A nanobody against the cell division protein ZapA

The target was the cell division protein ZapA from the FCB group of bacteria.

Target sequence: MSHSDDLHKTKVTIFGSEYVLSSEESEEYTSKISNFVDQKMNLIAAVENTGDTARIALMAAFDIANQIVRHRTRRREDRIRIDEALRRLEQHIDSAEK

Starting nanobody (each chain numbered sequentially): QVKLQQSGGGLVQPGGSLRLSCAASESVSNILFMGWYRQAPGNQRELVATIPRSSGPIYADSVKGRFTISRDNAKNTVYLQMNNLEPGDTAVYYCNLRTLLSDGSSVPYWGQGTQVTVSS

The two are predicted to dock like this:
């Protein structure tokens, strides 16, 4: 395990509040993630027209979790399609040898 | 307490352009975002564009590429540049800002509305 001095501390603003986040990732990466969360929370607040920050955060977490689940499903389906395509190609190459 | 004063709007032909402005009457701390909504007769008010303090602008799909939101923080003013206007853009446009309170909740402020009419 790396020492704690391998962690980068990044000051970010999420939904109007400032945080100092510790991560092994760069400040640029951590800022990018923070901006993504901030944008989702502000969109939810604007669309729902609500002042309930806890509810907004929960809705953002659900939306992100849903995207992760859908992404994992799509990657699995793509892997199956790729494996099938490779199998057909290998069969075609084998058949072309006389 | 905080008042939003809108300007701009009016009648324009299809393909035309308009620019809306919205200024806060006084300095407002802890702004989360400023933005624009619109409401056509018989419809619900819908988000057009919003610009958060710490992240980039967000647009409704129906206006992407045609509308641009911007702000001047020194003047507490938000602008909506509307290009290539279509009859479907006809609505009353409302400026909005939302502020974060110390208890973690937030409250909205609304402008008075300005009519935009796209008609030949």

All structures and binding outcomes here were predicted by computation, and none was measured.

Following L32P+G56I+R98L+S105G, the complex showed severely impaired predicted binding. The variant could not be placed reliably on the target. The binder's Leu32 had rested against target Phe15, and its Arg98 had hydrogen-bonded to target Asn49 and the backbone of target Thr50. A leucine side chain cannot make such bonds, although any of the mutations may have contributed. The starting design was retained.

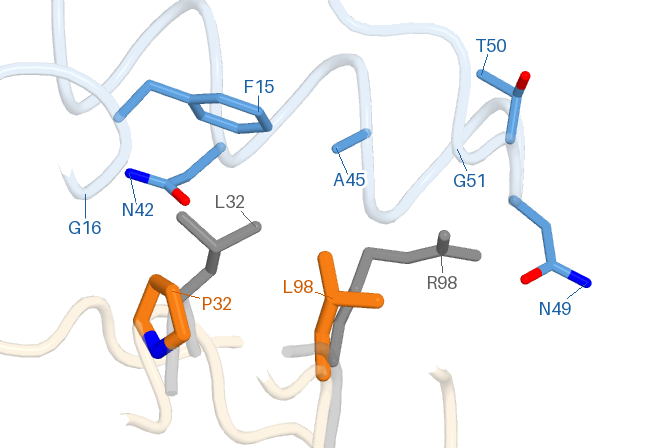
R98L and L32P near target Phe15, Asn49 and Thr50, laid onto the earlier pose, with old side chains gray, new ones orange and target residues blue. The close-ups each come from a single predicted structure, whose polar contacts are dashed; the text counts only contacts that most of the models share.

The L32I+S106N variant's predicted grip was tighter than before, making it the best design so far. In the binder, Ile32 preserved the contact with target Phe15. Asn106 in CDR3 kept the serine's backbone pairing with target Gly51, added hydrogen bonds to that residue's backbone and to target Thr53, and lay against target Phe15 and Gly51. Its amide, able both to donate and to accept hydrogen bonds, plausibly suited this exposed stretch of backbone.

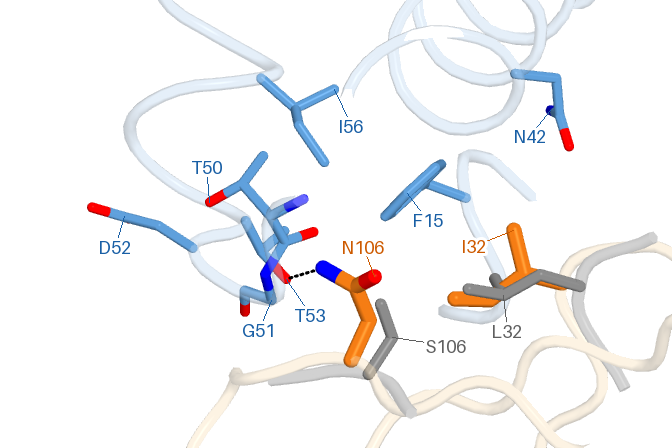
S106N and L32I with target Phe15, Gly51 and Thr53.

I32F+R98T+N106R probably made a far worse binder, and was set aside. No dependable binding arrangement emerged. Larger side chains had replaced both binder residues touching target Phe15, suggesting crowding, while the binder's Arg98 had been only loosely engaged in the parent.

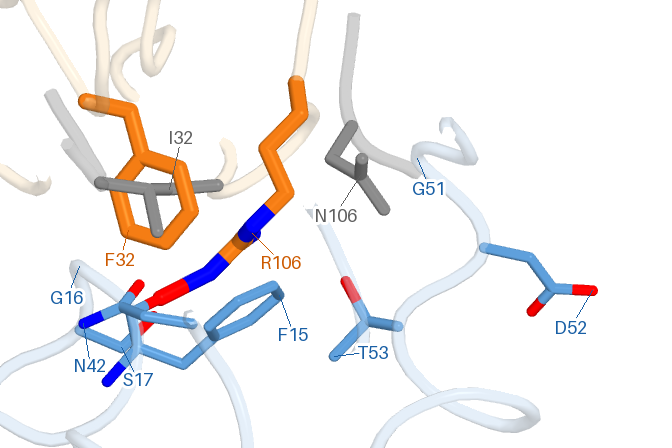
N106R and I32F with target Phe15, Gly51 and Thr53.

After G56Y+P57L, predicted binding was impaired, and neither mutation was kept. In CDR2, Tyr56 leaned on target Gln39 but lost the glycine's backbone hydrogen bond to it, and Leu57 found no lasting partner. The binder's Pro52 also lost contact with target Asn42, and its Ser54 with target Thr13, as though the loop had shifted.

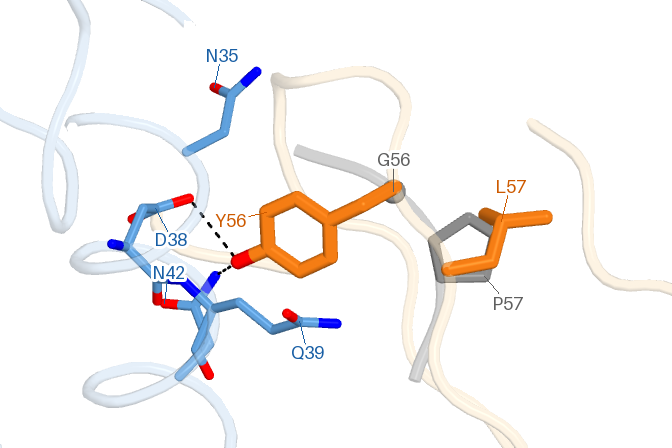
G56Y and P57L with target Asp38, Gln39 and Asn42.

The I31T+G56T+I58H+N106I variant's modelled hold was far looser, so it was discarded. The nanobody docked differently: its residue 58 moved from target Gln39, Asn42 and Leu43 to Gly51 and Asp52, while its residue 106 travelled the opposite way, to target Asn42 and Leu43. Making a nonpolar site polar and a polar site nonpolar may have encouraged this exchange.

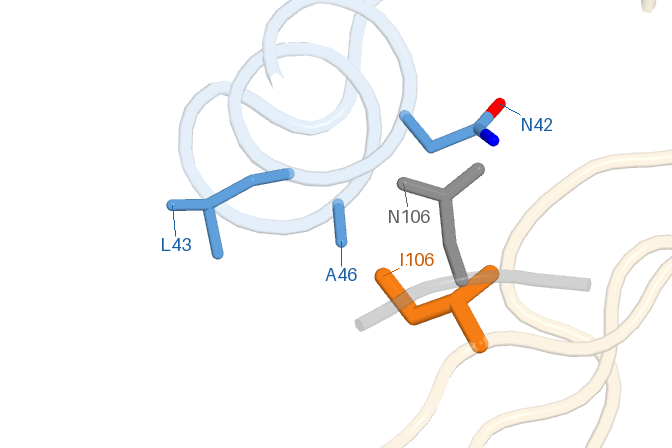
N106I with target Asn42, Leu43 and Ala46, the old binder laid onto the new pose.

S55T+L100F+N106Q was likely a much poorer binder, and was also dropped. Its position on the target was uncertain. The binder's Ser55 had hydrogen-bonded to target Asp38, and its Leu100 had only grazed the surface. Gln106 preserved the amide but lengthened its reach, which may have spoiled the fit at target Gly51.

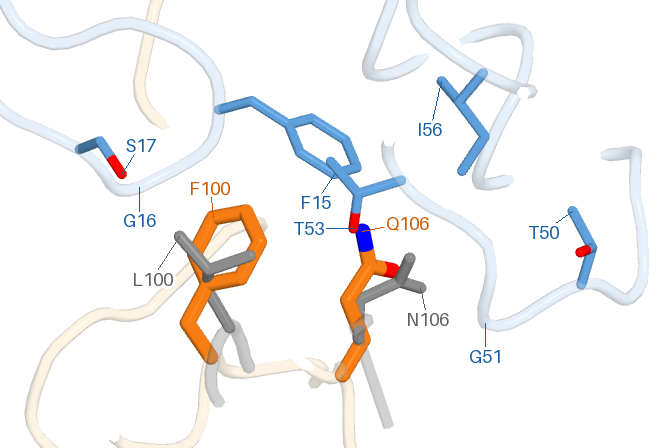
N106Q and L100F near target Phe15, Gly16 and Gly51, laid onto the earlier pose.

With F33Q+L100S+S105T, the complex showed improved predicted binding, and this became the best design so far. In CDR1, Phe33 had lain across target Asn42, Ala45 and Ala46; Gln33 instead hydrogen-bonded to both the side chain and backbone of target Asn42. The binder's Ser100 made no persistent contact and its Thr105 remained marginal, but its Arg98 gained a bond to the backbone of target Ala45, and its Gly104 paired backbones with target Thr53. The amide pairing at Asn42 was an attractive explanation, though it was never tested alone.

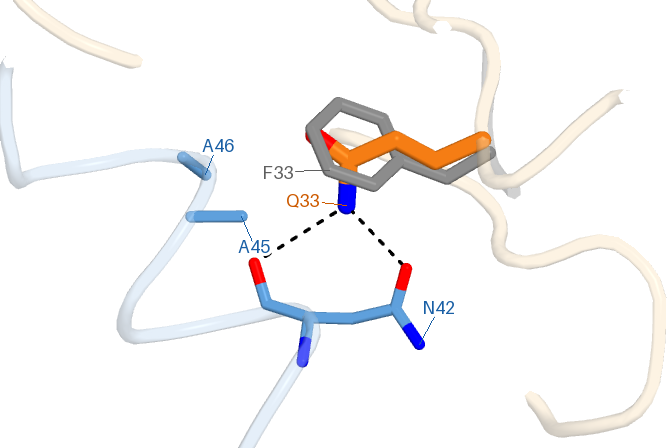
F33Q with target Asn42, Ala45 and Ala46.

The grip predicted for T50P+I58F+N106F was much weaker, and the variant was rejected. It yielded no trustworthy complex. Phenylalanine at binder position 106 could not reproduce the amide's hydrogen bonds, and proline at binder position 50, previously just brushing target Ala46, may have distorted the strand leading into CDR2.

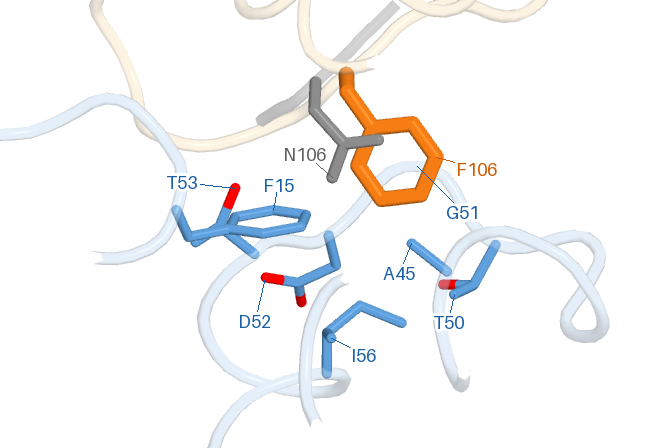
N106F with target Phe15, Gly51 and Thr53.

I32V+P52V+I58L probably bound far less well and went no further. Its docking could not be resolved. The original binder residues had touched target Phe15 (Ile32), Asn42 (Pro52), and Gln39, Asn42 and Leu43 (Ile58). All replacements were nonpolar, so shape or loop geometry presumably mattered beyond hydrophobicity.

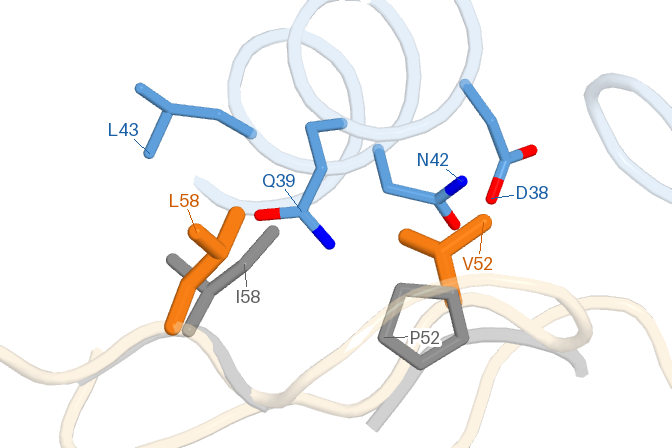
P52V and I58L near target Gln39, Asn42 and Leu43, laid onto the earlier pose.

Following S54R+T99I, predicted binding was essentially unchanged, and the best design so far stood. The binder's Arg54 still touched target Thr13 but exchanged the serine's hydrogen bonds to that backbone and to target Asp38 for one to target Asn35. Binder position 99 stayed out of contact. The binder's Ser100 gained bonds to target Phe15 and Ser17 while its Ser55 released target Asp38, so gains and losses apparently balanced.

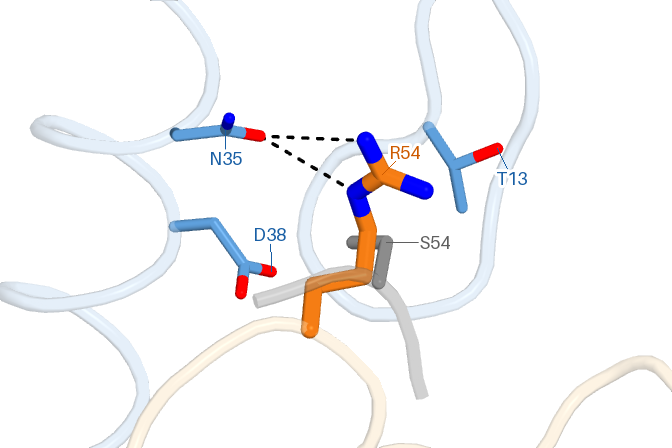
S54R with target Thr13, Asn35 and Asp38.

The S54F+P57S+G104F variant was expected to hold far more loosely and was not pursued. No credible placement was found. Phe54 removed a hydrogen-bonding side chain from the binder, and Phe104 added bulk where glycine had brought the CDR3 backbone close to target Thr53.

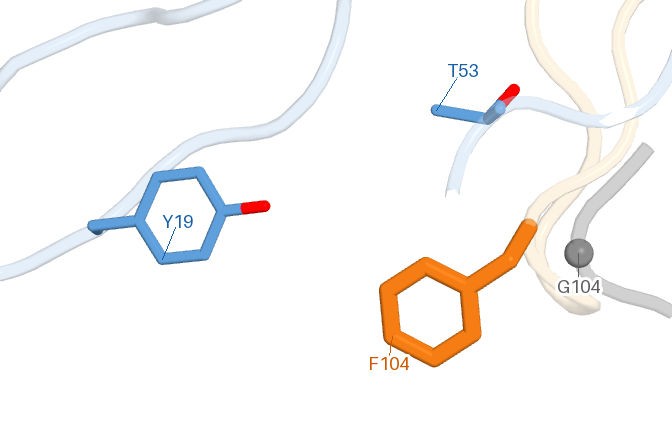
G104F with target Tyr19 and Thr53.

S54G+G56Y was probably a worse binder, and was not carried forward. This time the binder's Tyr56 kept the backbone bond to target Gln39, but its Gly54 lost the serine's contacts with target Thr13 and Asp38. The results with tyrosine at position 56 thus could not be put down simply to a broken backbone bond.

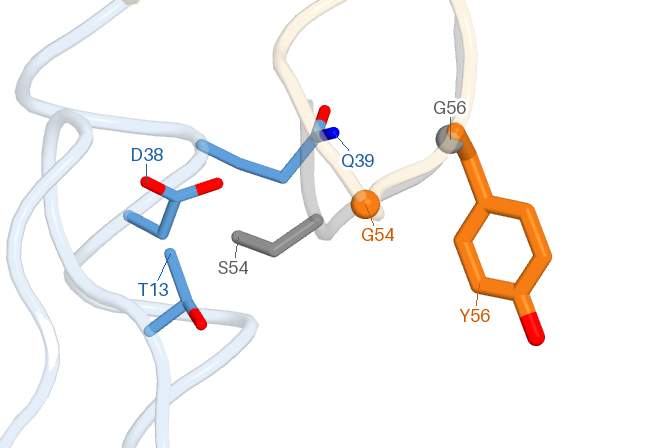
S54G and G56Y with target Thr13, Asp38 and Gln39.

After P52A+N106V, modelled binding was greatly impaired, and the pair was abandoned. The binding mode was left undefined. In the binder, alanine removed the proline ring that had met target Asn42, and valine removed the amide beside target Gly51 and Thr53; either loss could have been responsible.

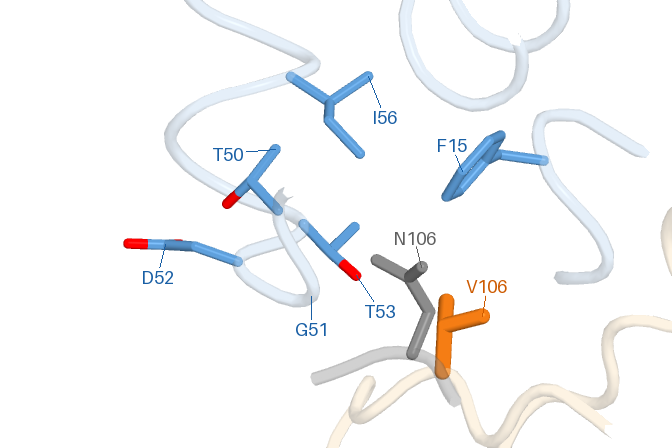
N106V near target Phe15, Gly51 and Thr53, laid onto the earlier pose.

The T50F+P52V+G56Y variant's computed grip was far looser, leaving the best design so far in place. It had no convincing orientation on the target. Two aromatic rings and the loss of a proline may have reshaped CDR2, which had followed the target helix carrying Gln39, Asn42 and Ala46.

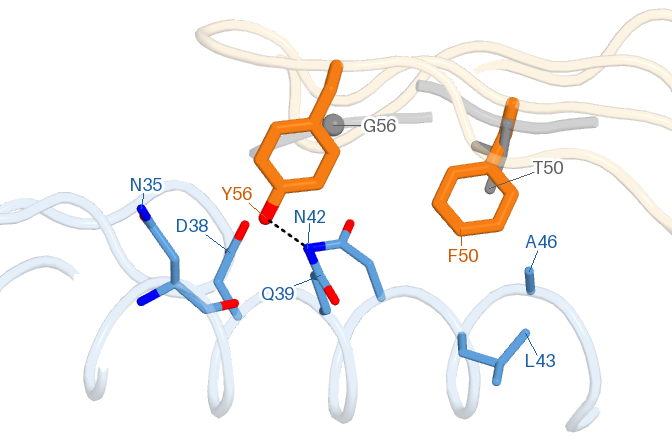
G56Y and T50F with target Gln39, Asn42 and Ala46.

I31N+P52H+T105E+N106L was likely a far weaker binder and was passed over. The modelled complex was unreliable. Binder positions 31 and 105 had been peripheral, making the loss of its Pro52 and Asn106 the more natural suspects. Leucine resembles asparagine in size but lacks its polar groups.

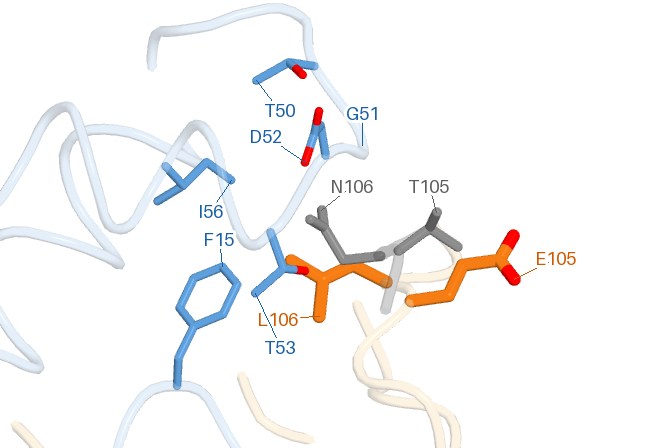
N106L and T105E near target Phe15, Gly51 and Thr53, laid onto the earlier pose.

Following I32L+N106T, the complex showed impaired predicted binding, and both mutations were dropped. The binder's restored Leu32 still met target Phe15. Its Thr106 kept the close contacts and backbone pairing with target Gly51, but lost the additional bond to that backbone and the one to target Thr53. This supported a role for the amide, although position 32 had again changed alongside it.

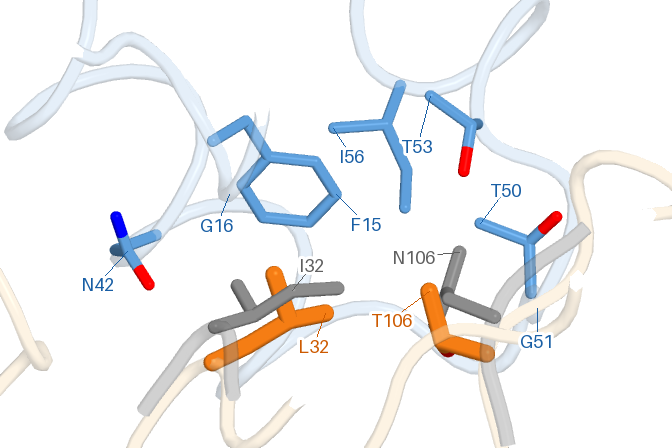
N106T and I32L with target Phe15, Gly51 and Thr53.

The predicted hold of P52G+S54Y was much looser, and the variant was discarded. It could not be docked with any certainty. Glycine may have made CDR2 too flexible beside target Asn42, while tyrosine put a ring where serine had bonded to target Thr13 and Asp38.

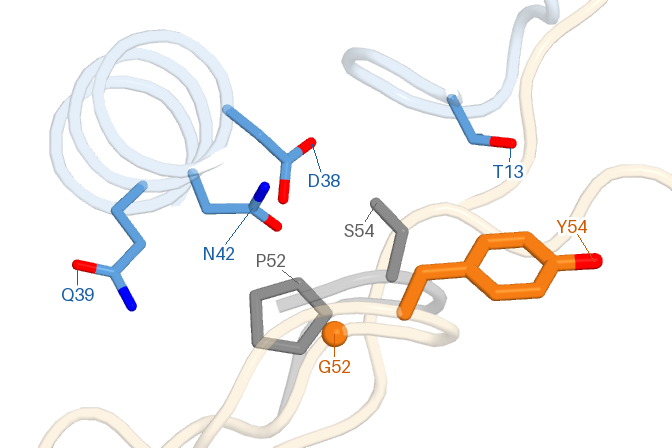
S54Y and P52G with target Thr13, Asp38 and Asn42.

N30G+I31M+S54R+V107Y probably made a better binder, and became the best design so far. The binder's Arg54 again reached target Asn35, this time keeping the backbone bond to target Thr13. Its Gly30 and Met31 only skimmed target Gly16, and its Tyr107 made no lasting contact. Elsewhere, the binder's Arg98 and Ser100 gained bonds to the backbones of target Thr50 and Gly16, respectively, and its Ile58 reached target Ala46, while its Ser55 lost bonds to target Asp38 and Gln39. Since S54R had earlier appeared in a neutral variant, the other mutations may have helped indirectly.

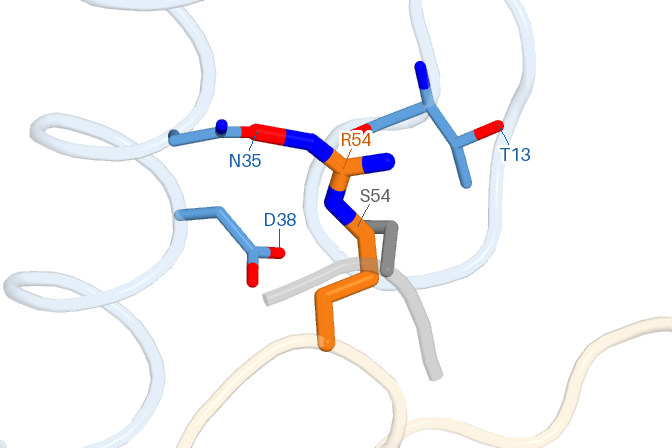
S54R with target Thr13, Asn35 and Asp38.

With I32F+Q33P, predicted binding was severely impaired, and neither mutation was adopted. No clear binding geometry remained. Proline at binder position 33 could not supply the glutamine's bonds to target Asn42, and Phe32 may have crowded target Phe15.

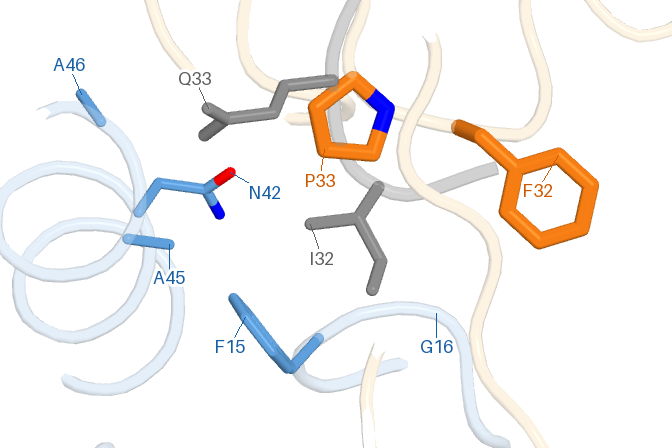
I32F and Q33P near target Phe15 and Asn42, laid onto the earlier pose.

The best design overall carried N30G+I31M+L32I+F33Q+S54R+L100S+S105T+S106N+V107Y. It was predicted to bind far better than the starting nanobody, through a confidently modelled interface.

Final sequence: QVKLQQSGGGLVQPGGSLRLSCAASESVSGMIQMGWYRQAPGNQRELVATIPRRSGPIYADSVKGRFTISRDNAKNTVYLQMNNLEPGDTAVYYCNLRTSLSDGTNYPYWGQGTQVTVSS

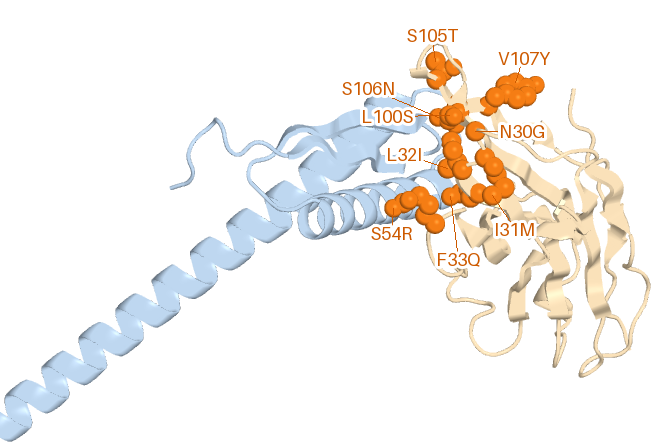
The whole final complex, with the target pale blue, the binder pale orange and side chains differing from the start as orange spheres.

The predictions favored a binder that hydrogen-bonded to ZapA's exposed backbone and polar side chains, supported by compact nonpolar contacts. They favored asparagine at binder position 106 for target Gly51 and Thr53, glutamine at 33 for target Asn42, and glycine at 104 beside target Thr53. The binder's Arg98 and Ser100 bonded to the backbones of target Thr50 and Gly16, and position 54 suited a polar residue, serine or arginine, able to reach target Thr13. Nonpolar support came from the binder's Ile32 against target Phe15, its Pro52 against target Asn42, and its Ile58 against target Asn42, Leu43 and Ala46, with framework Tyr37 and Leu47 also meeting that alanine.

The predictions disfavored every variant that replaced the binder's Asn106, Pro52, Gly56, Ile58 or Arg98, or put an aromatic ring at its positions 32, 54, 100 or 104. Because mutations always came in groups, these preferences were inferences from combinations rather than isolated effects.